Scientist: The target is dihydroneopterin triphosphate diphosphatase from Pseudomonadota.

Target sequence: MNTSPLTPHPSFSYKRPESVLVVIYTRHGEVLRLRRRVPADFWQSVTGSLLDNETPRQAALREVREETGFLADHGLTDSGVVNRYPIHKAWRAKFAAGTMENVEHVFSWSLPAIDAVRLDPYEHTEYRWLPRDEAIAFASSRTDREAILKLVPEGVRGEG

Starting minibinder: MLVFYTRAERKERIEEFMRDNNIPLEDFALKSFVEAMNDEKVQLKYIDPFLDTFEHIEPEYLEKFKVYDKKTGREVSLLEFYERLVEDYDAAQ

In silico complex, binder last:
């Protein structure tokens, strides 16, 4: 079938059962929290599914740019943490038949200091920079909370 | 068939939904989402991008929200609501 019209069209491929989670923090232990528009009061790190032909690192860079406006990538680290969880039946139709599990690659993005965030207002209504322990308490998702615990250092660098 | 939308494509479809239904951005919330998915004409047109809305939220978190399902006449969890939407969509193929 010819599918080359001049206007944008939805993707015709199944979703990749791979995603990224990017914990963004400063060297002072301040952690970025993003408040979802839907549902409200869900606070999260940057997340999103891989597109076709993306590596996890490429997806992490793209998702951070789209959700925060951050462009510099020298602070991005693959943590080596991989979360595997079942794809709930409500979402299974988005994936190729027989796909039962999503693989989430966890990254961190270190900044030298708090920076301004450019939100996508269709996704998030608010952002906050919180100290590490408050960010953990604020995290609505178990895997996000666990990522903050593992990846964000306690306190100020060099604290004895 | 349900199709994958990129973030930009999903945003474009949601913007279209909001224009077509005269919903300003500040009113796009869980309530307006549920009202849209309770309207069969809206549901048929927009279910794909709306299914993506919660895909990275743990299912047990979605169980905490109670919503009205107009088709069944019952108050149910948001997760249960979503499960019914998908089951009906699959049955209608």
């Amino acid at each position: 079938m010819n599918t080359s019209p001049l206007t944008p069209h939805p993707s015709f491929s199944y979703k990749r059962p791979e995603s990224v989670l990017v914990v963004i923090y400063t060297r002072h232990g301040e952690v970025l929290r993003l408040r979802r528009r839907v549902p409200a009061d869900f606070w999260q790190s940057v997340t999103g599914s891989l597109l076709d032909n993306e590596t996890p690192r490429q997806a992490a860079l793209r998702e951070v740019r789209e959700e925060t406006g951050f462009l510099a990538d020298h602070g991005l680290t693959d943590s080596g943490v991989v979360n595997r969880y079942p794809i709930h039946k409500a979402w299974r139709a988005k994936f190729a038949a027989g796909t039962m599990e999503n693989v989430e690659h966890v990254f961190s993005w270190s900044l030298p200091a708090i920076d301004a965030v450019r939100l996508d207002p269709y996704e998030h209504t608010e952002y906050r920079w919180l100290p590490r322990d408050e960010a953990i308490a604020f995290a609505s998702s178990r895997t996000d909370r666990e990522a903050i615990l593992k990846l964000v250092p306690e306190g100020v660098r060099g604290e004895g | 068939m349900l199709v994958f939308y990129t973030r930009a494509e999903r945003k474009e479809r949601i913007e279209e939904f909001m224009r077509d239904n005269n919903i300003p951005l500040e009113d796009f919330a869980l309530k307006s989402f549920v009202e849209a998915m309770n309207d069969e004409k809206v549901q048929l047109k927009y279910i794909d991008p709306f299914l993506d809305t919660f895909e990275h939220i743990e299912p047990e978190y979605l169980e905490k929200f109670k919503v009205y399902d107009k088709k069944t006449g019952r108050e149910v969890s948001l997760l249960e609501f979503y499960e019914r939407l998908v089951e009906d969509y699959d049955a209608a193929q």

Every structure and binding effect we discuss is a computational prediction, not a measurement.

What does L25E do, in the loop after the binder's first helix?

Colleague: Predicted binding is far weaker. L25 rests against target R37, P121 and Y122, with a backbone hydrogen bond to R37. The variant cannot be placed reliably, so its contacts are unknown, but a charge probably suits those rings poorly.

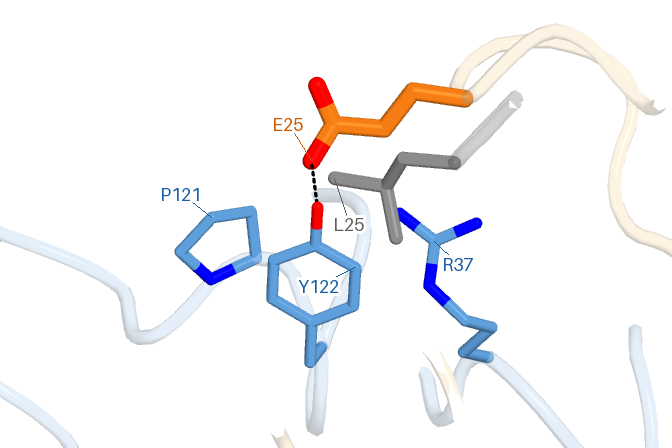
L25E beside target R37, P121 and Y122, with the old side chain gray, the new one orange and target residues blue. These views use one predicted model apiece and draw its polar contacts as dashes; the text follows the consensus of the predictions, so the two can differ.

Scientist: And L79R, in helix 5?

Colleague: That is computed to be strongly unfavorable. L79 lies against target H88 and W91, and with arginine no trustworthy binding arrangement emerges. These aromatic residues likely prefer a nonpolar neighbor. The starting sequence remains the working design.

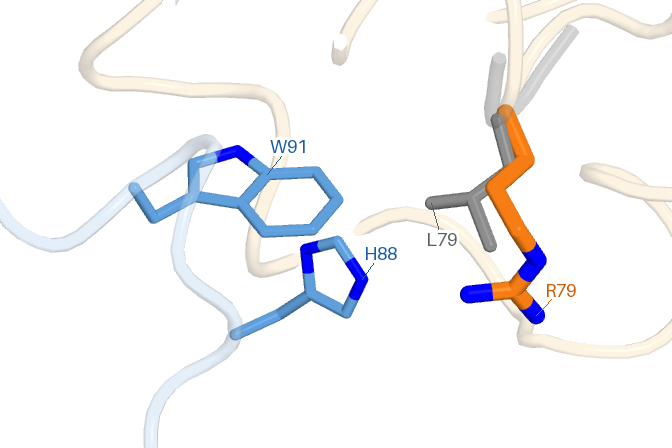
L79R, overlaid on the earlier design's pose, near target H88 and W91.

Scientist: What about F4W, in the opening loop?

Colleague: Predicted binding is stronger, and this becomes the working design. Phenylalanine touches target K15 and L51. Tryptophan keeps K15, trades L51 for target K94 and hydrogen-bonds to the target's S13 backbone. Its larger ring and NH donor may both help. Binder H56 also gains a hydrogen bond to target Y85.

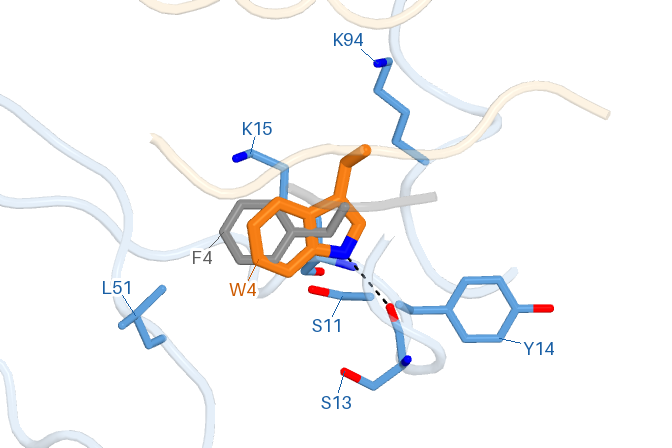
F4W among target S13, K15, L51 and K94.

Scientist: How does R10K/F28D/F65L fare, across helix 1 and two loops?

Colleague: It is computed to be unfavorable. Binder position 10 loses its salt bridge to target E123, and D28 gives up the phenylalanine's packing against target R37 and V38 and its backbone hydrogen bond to R37. L65 still meets target P39. Either of the first two mutations could be responsible, but this variant cannot apportion blame.

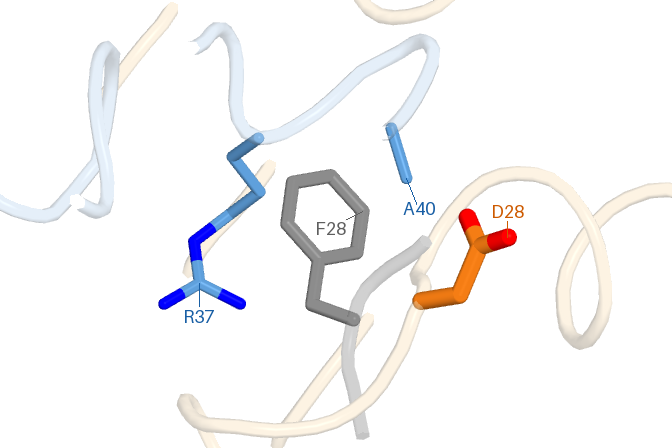
F28D near target R37 and A40, with the old binder overlaid on the new pose.

Scientist: And A29T, just before helix 2?

Colleague: The mutation is computed to be favorable and joins the working design. The contacts don't explain why: alanine only grazes target R37 and V38, and threonine grazes V38. Elsewhere, binder H56 exchanges its bond to target Y85 for contact with target G48.

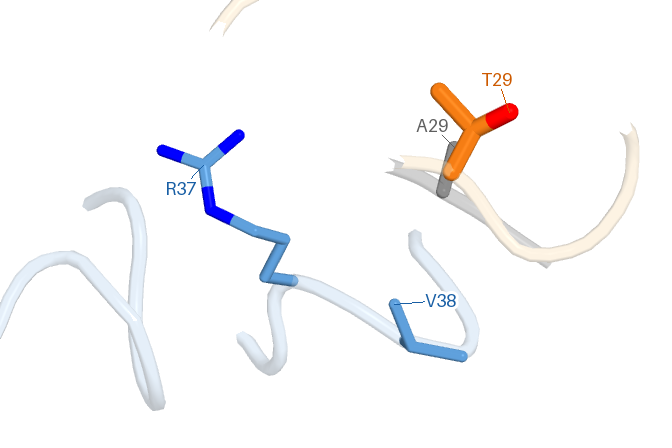
A29T beside target R37 and V38.

Scientist: What happens with E55A, in the loop after helix 3?

Colleague: Predicted binding is about the same, so E55 stays. Alanine loses the salt bridge to target K15, which suggests this charge pair adds little overall.

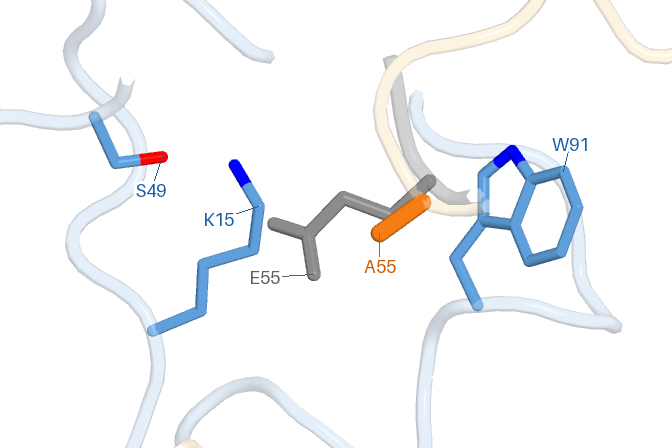
E55A with target K15, S49 and W91.

Scientist: What does R10V do in helix 1?

Colleague: It gives weaker predicted binding. Valine is short and uncharged, so the salt bridge to target E123 disappears. Lysine also misses that contact in the earlier variant, suggesting that arginine's reach or forked tip matters beyond its charge.

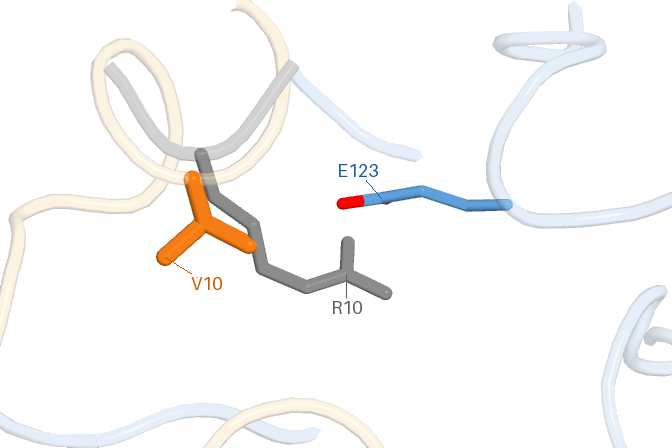
R10V and target E123.

Scientist: How about L25P, in the loop after helix 1?

Colleague: Proline is computed to be highly unfavorable. The backbone hydrogen bond to target R37 survives, but leucine's packing against target R37 and Y122 is gone. The side chain therefore seems important, although proline may also strain the loop.

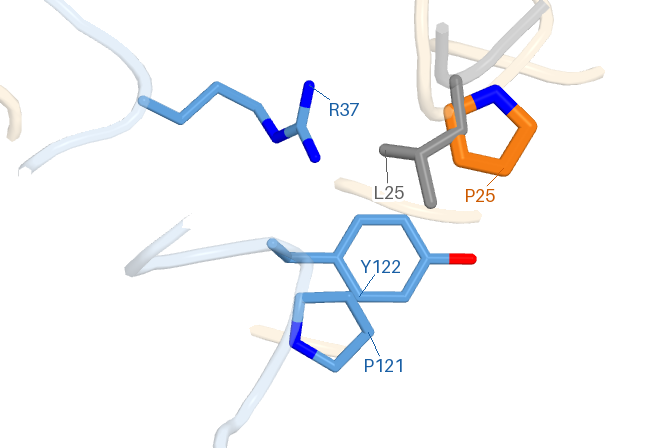
L25P near target R37, P121 and Y122.

Scientist: And L25E, now with W4 and T29 in place?

Colleague: Predicted binding is weaker. Glutamate reaches target Y122 but loses both the packing and the backbone bond to target R37. As with proline, it apparently cannot replace leucine's nonpolar bulk. The working design keeps L25.

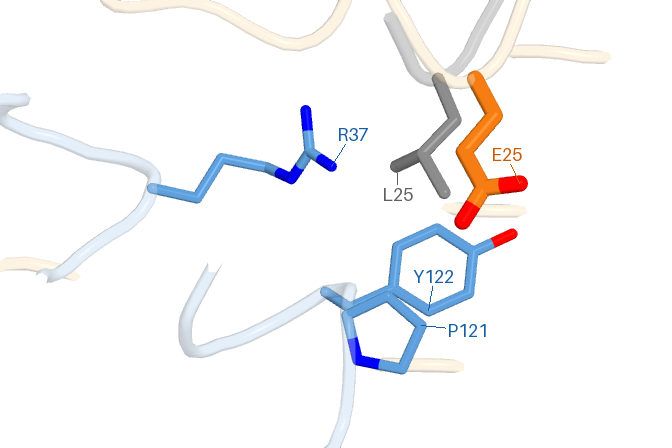
L25E with target R37, P121 and Y122.

Scientist: What about R7L/R13H/E58G, in helix 1 and the loop before helix 4?

Colleague: Predicted binding is much weaker. Binder R7 forms salt bridges with target E63, E66, E67 and E123, whereas leucine lies against E66 and E123 without offsetting their charge. Binder position 13 has no lasting contact either way, and E58 has only glancing ones to lose. I suspect R7L, though it isn't isolated, and binder Y61 also shifts off target F42 and S140.

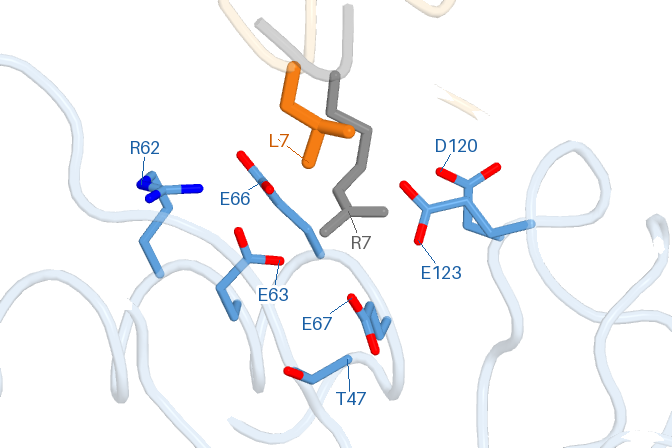
R7L amid target E63, E66, E67 and E123.

Scientist: And L2I/D48K/E55D, involving the opening loop, helix 3 and the loop after it?

Colleague: Together they are computed to be roughly neutral, and none is kept. I2 loses contact with target A93, and K48 loses the backbone bond to target K94. Meanwhile, D55 keeps the salt bridge to target K15 and adds one to K94. Gains and losses may cancel.

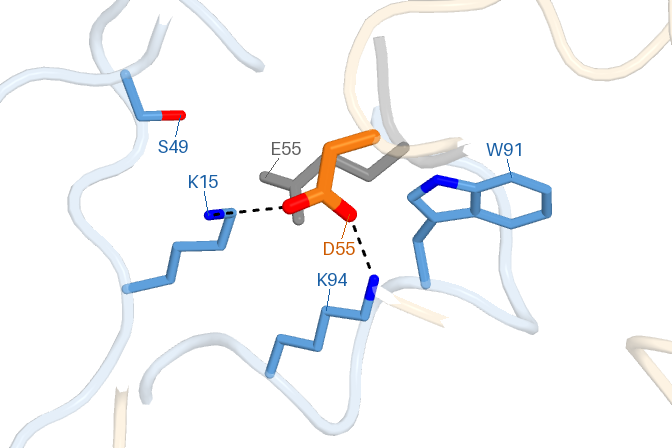
E55D near target K15, S49, W91 and K94.

Scientist: What does Y5F do in the opening loop?

Colleague: Predicted binding hardly changes, so Y5 stays. Neither ring holds a steady contact with the target, which fits a dispensable hydroxyl.

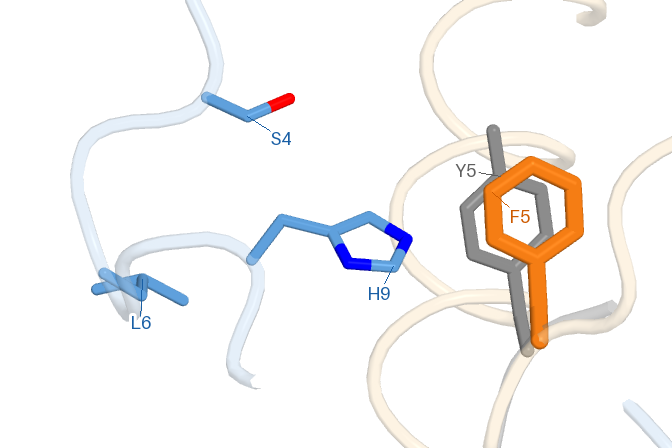
Y5F with target S4, L6 and H9.

Scientist: How does R7K/M18L/Y82I fare, in helices 1 and 5?

Colleague: This combination is computed to be favorable and becomes the working design. K7 keeps the salt bridges to target E63 and E67, loses those to E66 and E123, and hydrogen-bonds to the target's T47 backbone. L18 draws back from target Y122, while binder I14 gains contact with it. I82 keeps target W91 but leaves A90. Lysine preserves the positive charge beside the acidic cluster, but no single mutation can be credited.

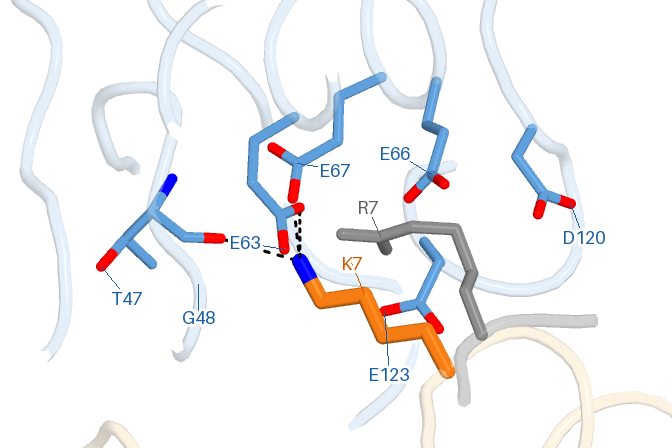
R7K among target T47, E63, E66, E67 and E123.

Scientist: And V3I, in the opening loop?

Colleague: Predicted binding is essentially unchanged, and V3 remains. The backbone bond to target K94 persists, and the larger side chain reaches target H9 without evident benefit.

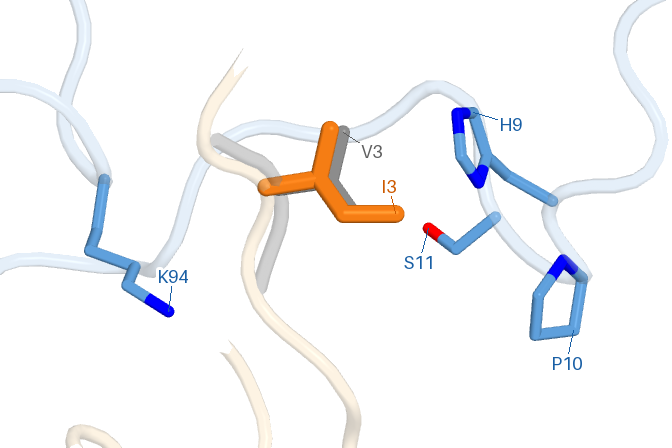
V3I beside target H9, P10, S11 and K94.

Scientist: What about E58L, just before helix 4?

Colleague: It is computed to be about neutral and isn't carried forward. Glutamate only brushes target S141, R142 and T143, while leucine settles against target Y85. Binder Y61 loses target S140, possibly offsetting that gain.

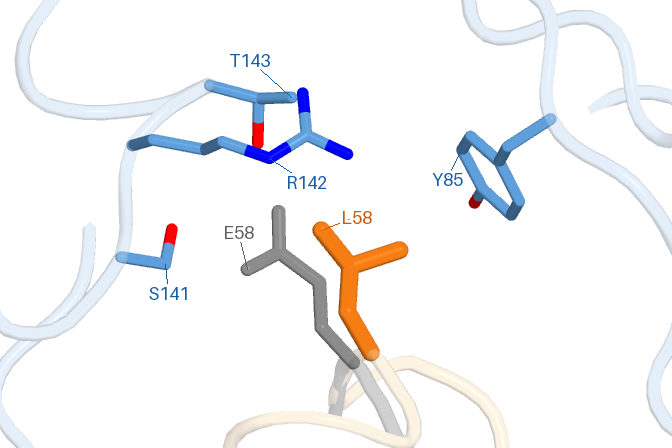
E58L with target Y85, S141, R142 and T143.

Scientist: What happens with E83N, in helix 5?

Colleague: Predicted binding stays similar, so E83 is retained. Glutamate hydrogen-bonds to target H88 and lies against H88 and K89, which the shorter asparagine scarcely reaches. Those contacts appear to contribute little.

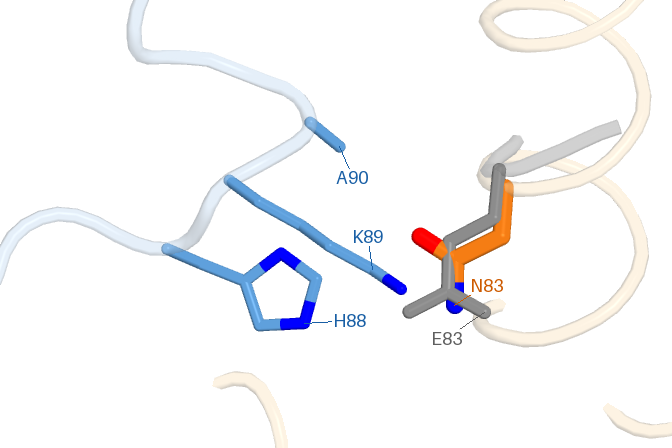
E83N near target H88, K89 and A90.

Scientist: And W4Y/L25P/D48E, in two loops and helix 3?

Colleague: That variant is computed to be unfavorable. Y4 keeps target K15 but loses S49 and K94. P25 keeps its backbone bond but sheds the packing against target R37, P121 and Y122. E48 loses the salt bridge and backbone bond to target K94. L25P probably contributes, given its earlier result alone, but the other mutations' shares are unknown.

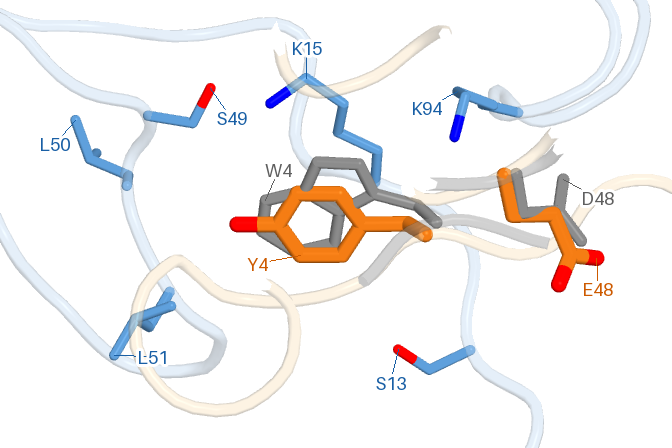
W4Y and D48E with target K15, S49 and K94.

Scientist: Which design is best overall?

Colleague: The one carrying F4W/R7K/M18L/A29T/Y82I. Its predicted binding is far stronger than the starting design's, and its interface is modelled with confidence.

Final sequence: MLVWYTKAERKERIEEFLRDNNIPLEDFTLKSFVEAMNDEKVQLKYIDPFLDTFEHIEPEYLEKFKVYDKKTGREVSLLEFIERLVEDYDAAQ

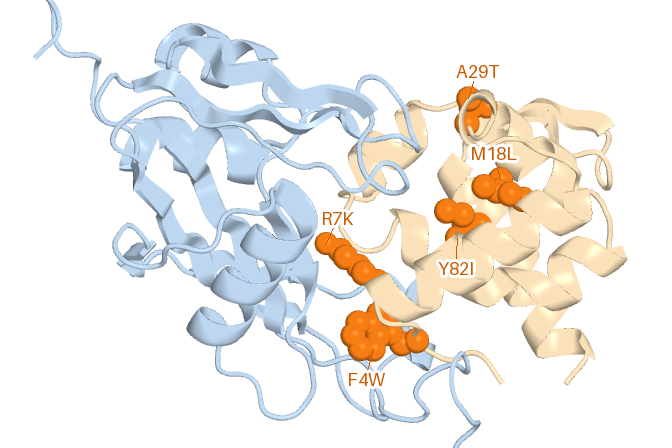
The whole final complex, with the target pale blue, the binder pale orange and side chains that differ from the start as orange spheres.

Scientist: So what does this target want from a binder?

Colleague: The predictions favor nonpolar anchors: leucine at binder position 25 against target R37, P121 and Y122, and leucine at 79 against target H88 and W91. They favor tryptophan at 4, near target K15 and K94, and threonine at 29, for unclear reasons. The target's acidic cluster appears to want positive partners, with arginine at binder position 10 for E123 and lysine or arginine at 7 for E63 and E67. The evidence for position 7, like that for keeping binder F28, comes only from combined mutations.

Binder positions 3, 5, 55, 58 and 83 tolerate the single substitutions described, so a visible contact need not be an important one. For stronger predicted binding, avoid charging either leucine anchor, putting proline at 25, or removing the positive charges that face the target's glutamates.